A lysine flanked by two phenylalanines, a long charged side chain between aromatic rings, sits on a strand of the target, a KTSC domain-containing protein from Planctomycetia. The binder is a nanobody whose three variable loops are CDR1, CDR2 and CDR3.

Target sequence: MIGDIDHEVSYEPVASSNVHSIGYRVSDHSLFVWFKNDAGAVTHRVIYYDVPSHVYLGLRTAASKGKFLDANVKKAGFKFSYF

Starting nanobody: EVQLQASGGGLVQAGGSLRLSCAASGRTFSRRFMAWFRQAPGKEREFVTAITWSGTPTSYTDSVKGRFTISRDNAKNTVYLEMNSLKPEDTAVYYCATDEPSKFGTVTDASDYDYWGQGTQVTVSS

The two are predicted to dock like this:
């Protein structure tokens, strides 16, 4: 039994005003995002379910992570949990 | 429209096991999250667990981790909740629920599920 929901996930830090780190688990298509406040502290961590890998790749290269998430994850209807 | 039928509840002694089923009928089952919620007498309905349309279980509420397992059979349009090591605190009406595929939302929030079954009673005696 794996104890952490984000087992086997490698996170990369990103340049963003509100996103701290992102990760992706290919085996079950889970996108992981750590959000931060203005001080740079992680405020919450989110798993998005059933996210195609091309969406993750687009997020990695997006100029604005926040705008990309709104347009391509929230509007696409991927459900999520906090962890 | 989707109709959900939960079944498999009953009376069981503490430490026992039950398997609940939730059969979906109506519009196609694809691309839908299926969830189990439960409601004990005098308490609010609480999230138990959910499963993605591709068959990946989500989180479980802390009180059932390691004891409950969700699964689905898309050929039968049915979701299962295997409940082991049952405790009197698990006594509740168990409801299954599903969503419309196009809406953003959290898997744990009952308001994000559009269709609900009638529920099945689980009673765990000490």
């Amino acid at each position: 039994m794996i104890g952490d929901i984000d087992h086997e996930v490698s996170y990369e830090p990103v340049a963003s005003s509100n996103v701290h780190s992102i990760g992706y688990r290919v085996s079950d298509h889970s996108l992981f995002v750590w959000f931060k406040n203005d001080a740079g502290a992680v405020t919450h961590r989110v798993i998005y379910y059933d996210v195609p890998s091309h969406v993750y790749l687009g997020l990695r290269t997006a100029a604005s992570k926040g705008k990309f998430l709104d347009a391509n994850v929230k509007k696409a209807g991927f459900k999520f949990s906090y962890f | 429209e989707v109709q959900l039928q939960a079944s498999g509840g009953g009376l069981v002694q503490a430490g026992g096991s039950l398997r609940l089923s939730c059969a979906a009928s109506g519009r196609t089952f694809s691309r839908r999250f299926m969830a189990w919620f439960r409601q004990a007498p005098g308490k609010e309905r609480e999230f138990v667990t959910a499963i993605t349309w591709s068959g990946t279980p989500t989180s479980y509420t802390d009180s059932v981790k390691g004891r409950f397992t969700i699964s689905r059979d898309n050929a039968k349009n049915t979701v299962y909740l295997e409940m082991n090591s049952l405790k009197p605190e698990d006594t509740a009406v168990y409801y299954c629920a599903t969503d419309e595929p196009s809406k953003f939302g959290t898997v744990t929030d009952a308001s994000d599920y559009d269709y609900w079954g009638q529920g099945t009673q689980v009673t765990v005696s000490s």

All structures and effects described here come from a structure prediction model, and real binding may differ. Residues are numbered sequentially along each chain, without an antibody numbering scheme. Each candidate makes replacements in the working design, the best nanobody so far, and is compared with it. The starting nanobody has no reliable placement on the target, so its contacts are unknown.

## Candidate 1

The replacements are phenylalanine 33 to tryptophan in CDR1, and threonine 52 to tyrosine, serine 54 to aspartate and threonine 58 to serine in CDR2. Predicted affinity falls, and none is kept. With these larger aromatic side chains, the nanobody's position remains uncertain.

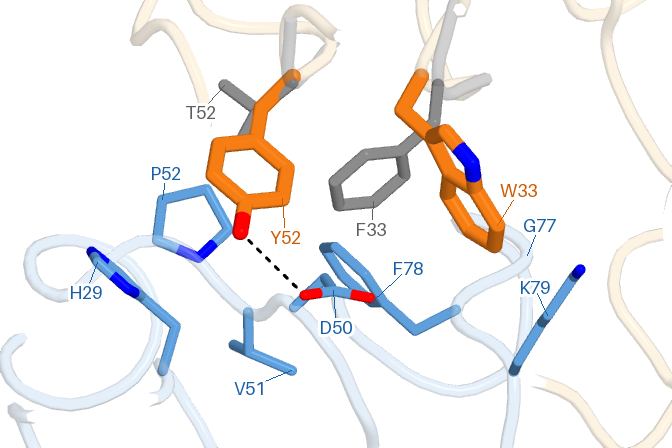
Threonine 52 to tyrosine and phenylalanine 33 to tryptophan (old side chains gray, new orange) near target His29, Asp50 and Lys79 (blue), with the old binder laid onto the new pose. Here and below, any dashes link polar atoms that lie close in one sampled model; the discussion ignores those that don't recur across predictions.

## Candidate 2

Lysine 103 to glutamine removes a positive charge from CDR3 while leaving a long polar side chain. Predicted affinity falls, so lysine stays. The charge may help, but there are no dependable contacts to confirm it.

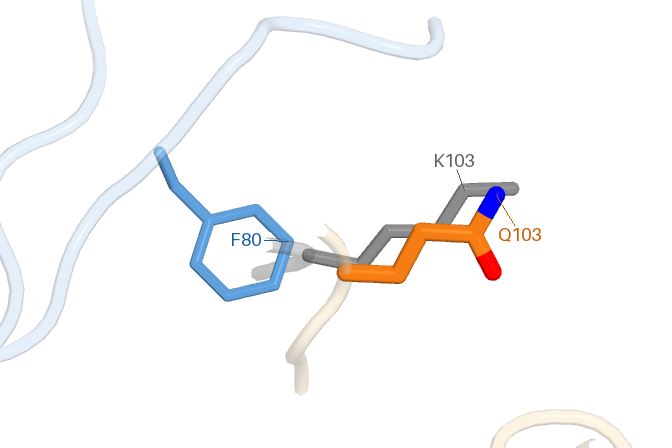
Lysine 103 to glutamine near target Phe80, with the old binder laid onto the new pose.

## Candidate 3

CDR2 takes serine 54 to glycine, threonine 58 to valine and serine 59 to proline, and CDR3 takes glycine 105 to arginine. The result is a fall in predicted affinity, and the set is dropped. CDR2 loses its hydroxyls at these positions, but the pose is too uncertain to show whether that matters.

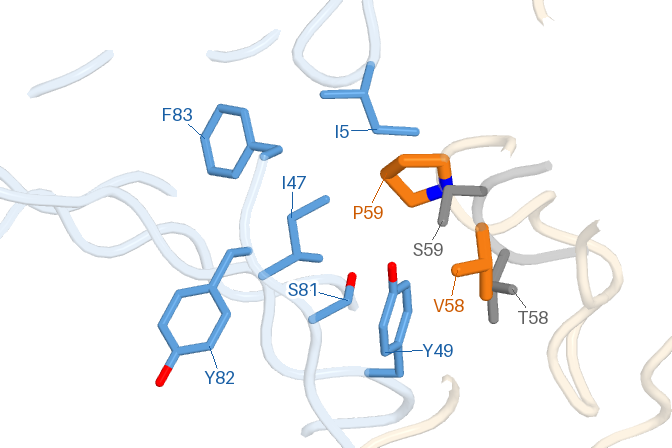
Serine 59 to proline and threonine 58 to valine, with target Ile5, Ile47, Tyr49 and Tyr82.

## Candidate 4

This candidate combines threonine 56 to proline and serine 59 to threonine in CDR2 with lysine 103 to arginine and phenylalanine 104 to threonine in CDR3. Predicted affinity falls, leaving the working design as it is. No clear interface forms, so the lost aromatic ring is only one possible cause.

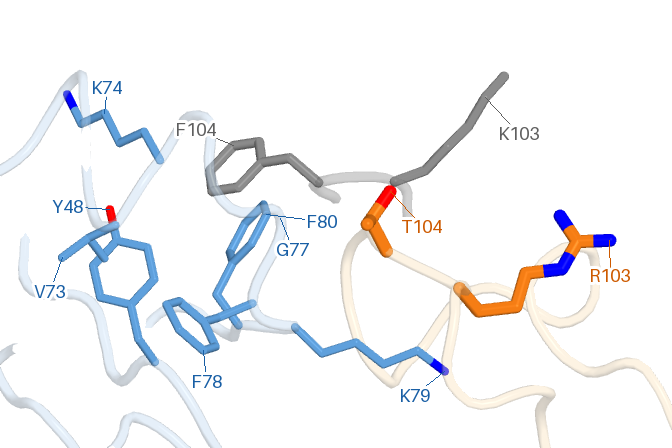
Phenylalanine 104 to threonine and lysine 103 to arginine, with target Tyr48, Lys74, Lys79 and Phe80.

## Candidate 5

Tryptophan 53 to threonine and serine 54 to asparagine alter CDR2, while phenylalanine 104 to tyrosine and valine 107 to leucine enlarge side chains in CDR3. The candidate is set aside because predicted affinity falls. Its placement is unresolved and offers no explanation.

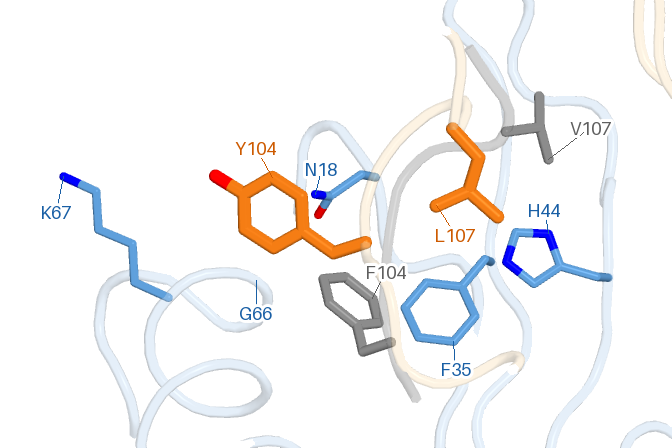
Phenylalanine 104 to tyrosine and valine 107 to leucine near target Asn18, Phe35 and His44, with the old binder laid onto the new pose.

## Candidate 6

Serine 102 to tyrosine puts a large ring in place of a small polar CDR3 side chain. Predicted affinity is essentially unchanged, and serine stays. The ring seems tolerated, but it does not settle the nanobody on the target.

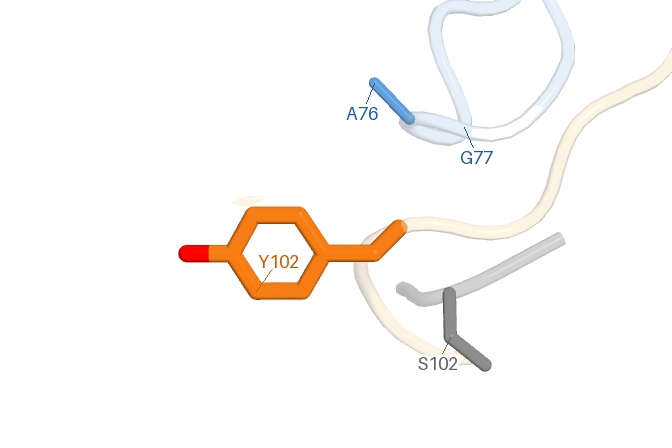
Serine 102 to tyrosine, with target Ala76 and Gly77.

## Candidate 7

Near the start of CDR3, aspartate 99 to glutamate lengthens the side chain by one carbon and preserves its negative charge. Predicted affinity falls, and the replacement is discarded. Without a trustworthy pose, the reason is unknown.

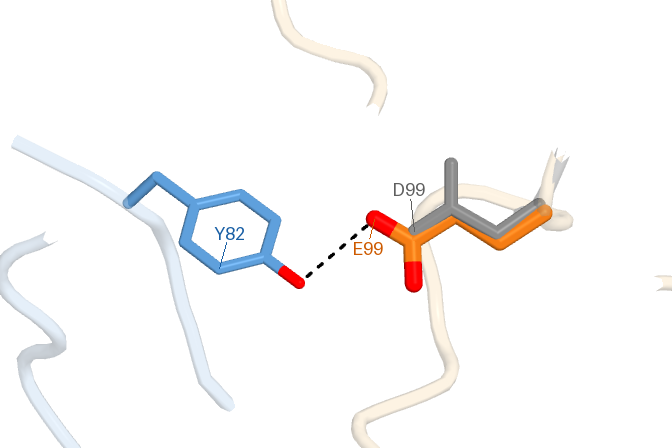
Aspartate 99 to glutamate near target Tyr82, with the old binder laid onto the new pose.

## Candidate 8

Serine 59 to glycine in CDR2 is paired with aspartate 112 to tyrosine in CDR3. Neither is kept, as predicted affinity falls. Glycine can loosen a backbone and tyrosine removes a charge here, but the uncertain complex cannot separate these effects.

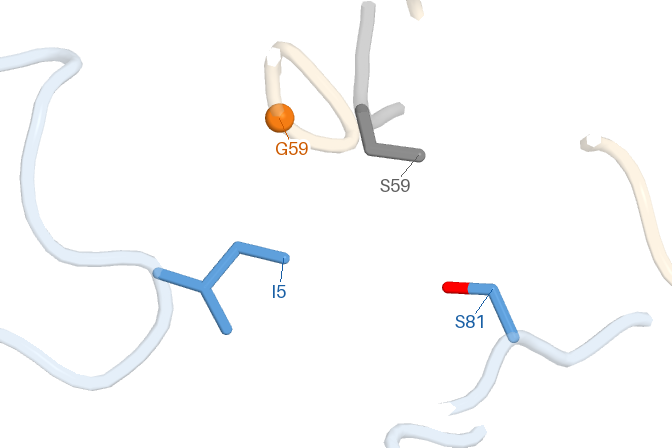
Serine 59 to glycine, with target Ile5 and Ser81.

## Candidate 9

Threonine 56 to isoleucine in CDR2 accompanies serine 102 to threonine, phenylalanine 104 to isoleucine and glycine 105 to valine in CDR3. Predicted affinity falls, and the working design stands. Side chains that branch next to the backbone may restrict the shape of CDR3, though no reliable pose tests this idea.

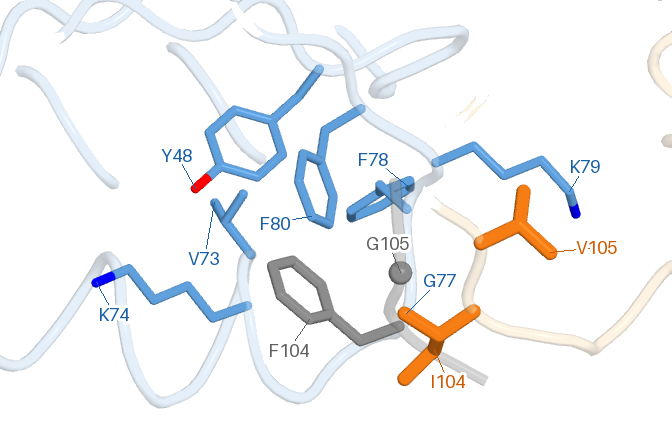
Phenylalanine 104 to isoleucine and glycine 105 to valine, with target Tyr48, Lys74 and Phe80.

## Candidate 10

All three loops change: phenylalanine 33 to tyrosine, tryptophan 53 to glycine, threonine 58 to leucine and phenylalanine 104 to arginine. With this set, predicted affinity falls, and nothing carries forward. Lost aromatic surface could contribute, but the contacts remain undefined.

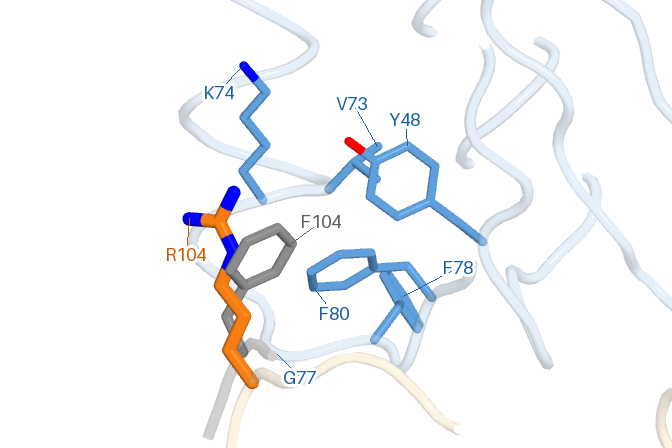
Phenylalanine 104 to arginine, with target Tyr48, Val73, Lys74 and Phe80.

## Candidate 11

The replacements are phenylalanine 33 to tyrosine in CDR1, serine 54 to glycine in CDR2, and glycine 105 to lysine and aspartate 112 to glutamate in CDR3. Predicted affinity falls, with no settled interface to explain why. The starting nanobody remains the working design.

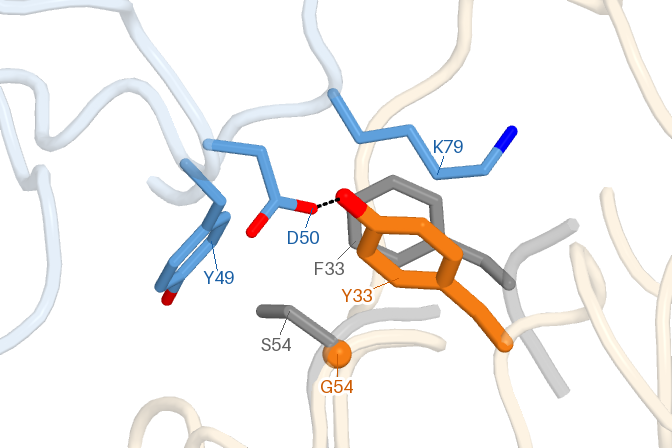
Phenylalanine 33 to tyrosine and serine 54 to glycine, with target Tyr49, Asp50 and Lys79.

## Candidate 12

Threonine 52 to arginine in CDR2 joins aspartate 99 to glutamine, glutamate 100 to aspartate and threonine 106 to leucine in CDR3. None of the old residues has a known partner. Predicted affinity rises sharply, and all four replacements enter the working design.

The nanobody now takes a well-defined position. Its Arg52 forms a salt bridge with target Asp28, hydrogen bonds to that residue's backbone and to target Ser30, and lies against target Tyr49, although the like charge of target Arg25 is close. Binder Gln99 rests on target Lys79 and hydrogen bonds to it, while binder Asp100 makes a backbone hydrogen bond with the same lysine. Binder Leu106 covers target Phe80, Ser81 and Tyr82.

A polar anchor in CDR2 and a hydrophobic one in CDR3 plausibly hold the pose together. Because the replacements arrive as a group, none can take the credit alone.

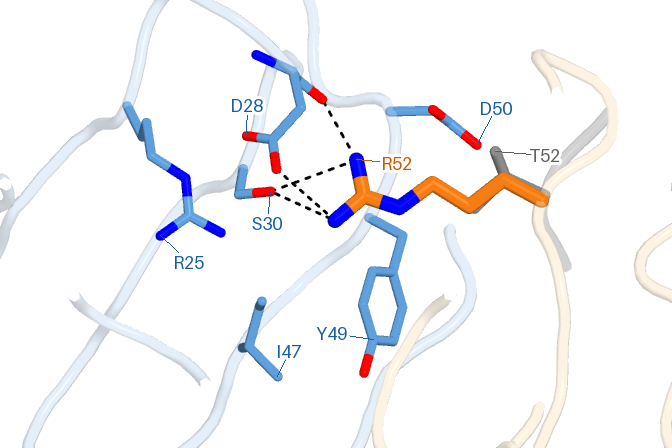
Threonine 52 to arginine, with target Arg25, Asp28, Ser30, Tyr49 and Asp50.

## Candidate 13

The replacements are arginine 52 to aspartate and serine 59 to glycine in CDR2, with aspartate 100 to lysine and serine 102 to arginine in CDR3. In the working design, Arg52 pairs with target Asp28, and Asp100 bonds with target Lys79. Binder Ser59 grazes target Ile5 and Tyr49, and binder Ser102 just reaches target Gly77.

Predicted affinity falls steeply, and the set is rejected. The defined pose is gone. An aspartate facing target Asp28 would probably turn attraction into repulsion, though the other replacements may share the blame.

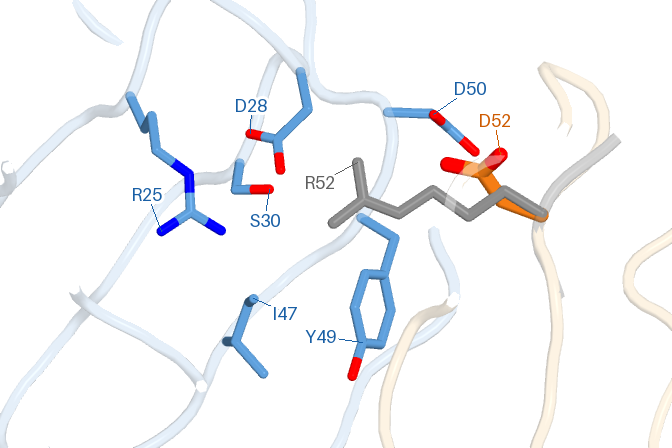
Arginine 52 to aspartate near target Arg25, Asp28 and Asp50, with the variant laid onto the earlier design's pose.

## Candidate 14

CDR3 takes serine 102 to tyrosine and serine 111 to lysine. Binder Ser102 only brushes target Gly77, and binder Ser111 has no lasting contact with the target. Predicted affinity rises, and both replacements are carried forward.

The new Tyr102 lightly touches target Ala76, Gly77 and Lys79, while Lys111 finds no steady partner. Such faint contacts do not clearly explain the gain. The same tyrosine makes little difference in candidate 6, so it may need an established pose to help, or the lysine may contribute indirectly.

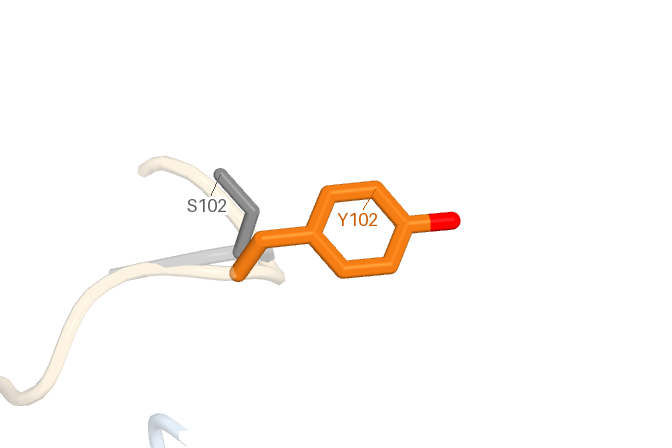
Serine 102 to tyrosine, with no target residue close enough to be drawn.

## Candidate 15

Leucine 106 to phenylalanine changes a CDR3 side chain that sits against target Phe80 and Tyr82. A large fall in predicted affinity follows, so leucine stays. The nanobody can no longer be placed with confidence. Both side chains are hydrophobic, which suggests that shape matters: a rigid, flat ring may not fit where the smaller, branched leucine does.

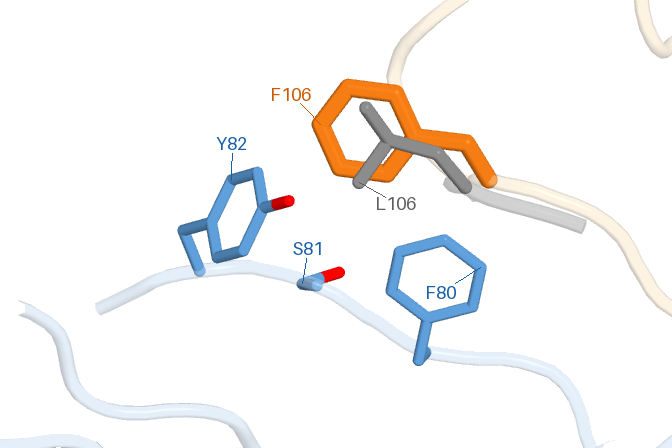
Leucine 106 to phenylalanine, with target Phe80, Ser81 and Tyr82.

## Candidate 16

Threonine 58 to valine in CDR2 comes with proline 101 to leucine in CDR3. The threonine rests on target Tyr49, and the proline skims target Gly77 and Lys79. Predicted affinity falls heavily, and neither replacement is kept.

The pose becomes uncertain. Valine matches threonine in size but lacks its hydroxyl, and leucine removes the backbone restraint of proline. Either loss could unsettle a loop, and this pair cannot show which.

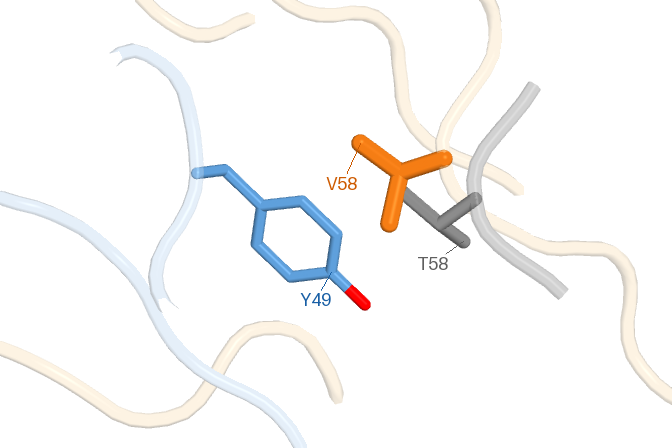
Threonine 58 to valine, with target Tyr49.

## Candidate 17

Tryptophan 53 to proline replaces a bulky CDR2 residue that makes no consistent contact with the target. Predicted affinity rises by a wide margin, and proline joins the working design.

Binder Pro53 makes only glancing contact with target Asp50, too little to explain so large a change. Proline may hold the loop in a shape that suits the neighbouring Arg52, or removing tryptophan may let the loop approach the target more easily.

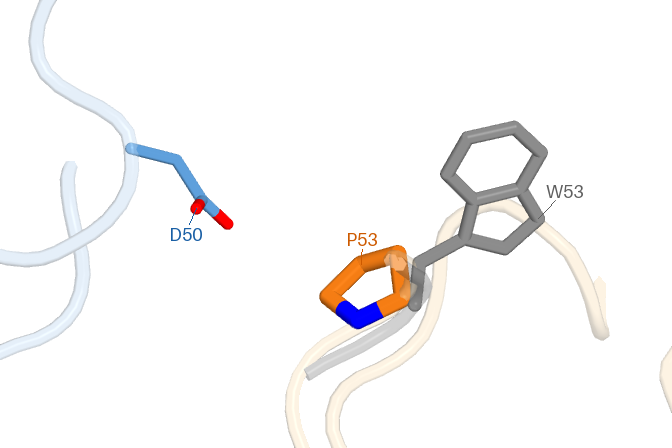
Tryptophan 53 to proline, with target Asp50.

## Candidate 18

The single replacement is arginine 52 to tryptophan in CDR2. The arginine now forms salt bridges with both Asp28 and Asp50 of the target. It also keeps its hydrogen bonds to target Ser30 and the Asp28 backbone, and its contact with target Tyr49.

Predicted affinity falls sharply, so arginine is retained. No dependable pose survives. Tryptophan offers a broad surface but cannot form salt bridges, which suggests that this acidic patch needs the charge and hydrogen bonding of arginine. The ring's bulk may add to the cost.

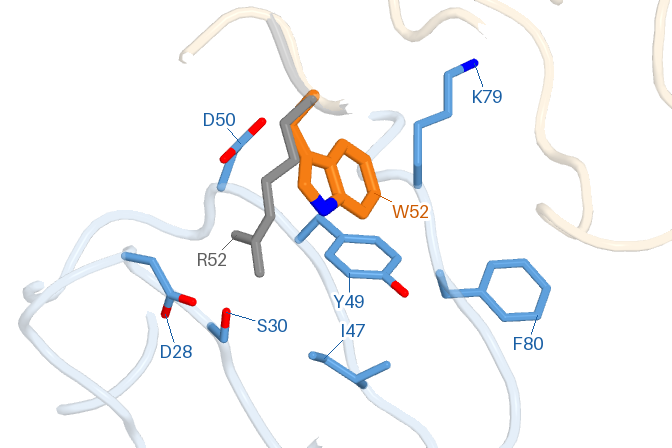
Arginine 52 to tryptophan near target Asp28, Ser30, Tyr49 and Asp50, with the variant laid onto the earlier design's pose.

## The resulting design

Candidate 17 is the best design overall, with a confidently modelled interface and a predicted affinity far above that of the starting nanobody. It carries Arg52, Gln99, Asp100 and Leu106 from candidate 12, Tyr102 and Lys111 from candidate 14, and its own Pro53.

Final sequence: EVQLQASGGGLVQAGGSLRLSCAASGRTFSRRFMAWFRQAPGKEREFVTAIRPSGTPTSYTDSVKGRFTISRDNAKNTVYLEMNSLKPEDTAVYYCATQDPYKFGLVTDAKDYDYWGQGTQVTVSS

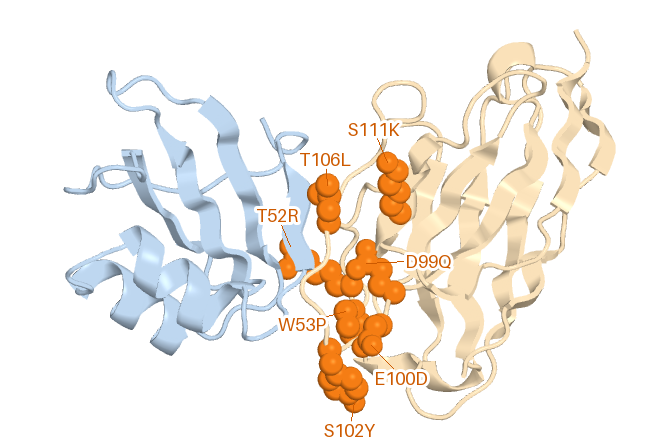
The whole final complex, with the target pale blue, the binder pale orange and the side chains that differ from the start as orange spheres.

## What the target wants

In CDR2, the predictions favor arginine at binder position 52, long and positive enough to reach target Asp28, Ser30 and Asp50, with proline beside it at 53. Target Tyr49 provides a shared surface for binder Phe33, Arg52, Thr58 and Val107.

In CDR3, they favor a loop that runs along the target strand from Lys79 to Tyr82. Neutral, polar Gln99 of the binder hydrogen bonds to target Lys79, which also makes backbone hydrogen bonds with binder Asp100 and Lys103. Binder Gly105 and Val107 pair backbone to backbone with target Phe80. Hydrophobic side chains accompany this pairing: binder Phe104 lies against target Tyr48, Lys74 and Phe80, and binder Leu106 against target Phe80, Ser81 and Tyr82. Positions 33, 104, 105 and 107 are never varied after the pose is established, so their roles rest on modelled contacts.

The predictions most clearly disfavor tryptophan at binder position 52 and phenylalanine at 106, each of which alone undoes the pose, and they prefer proline to the original tryptophan at 53. Less certainly, because these replacements come in groups, they argue against an acidic residue at 52 and against giving up binder Thr58 and Pro101 together.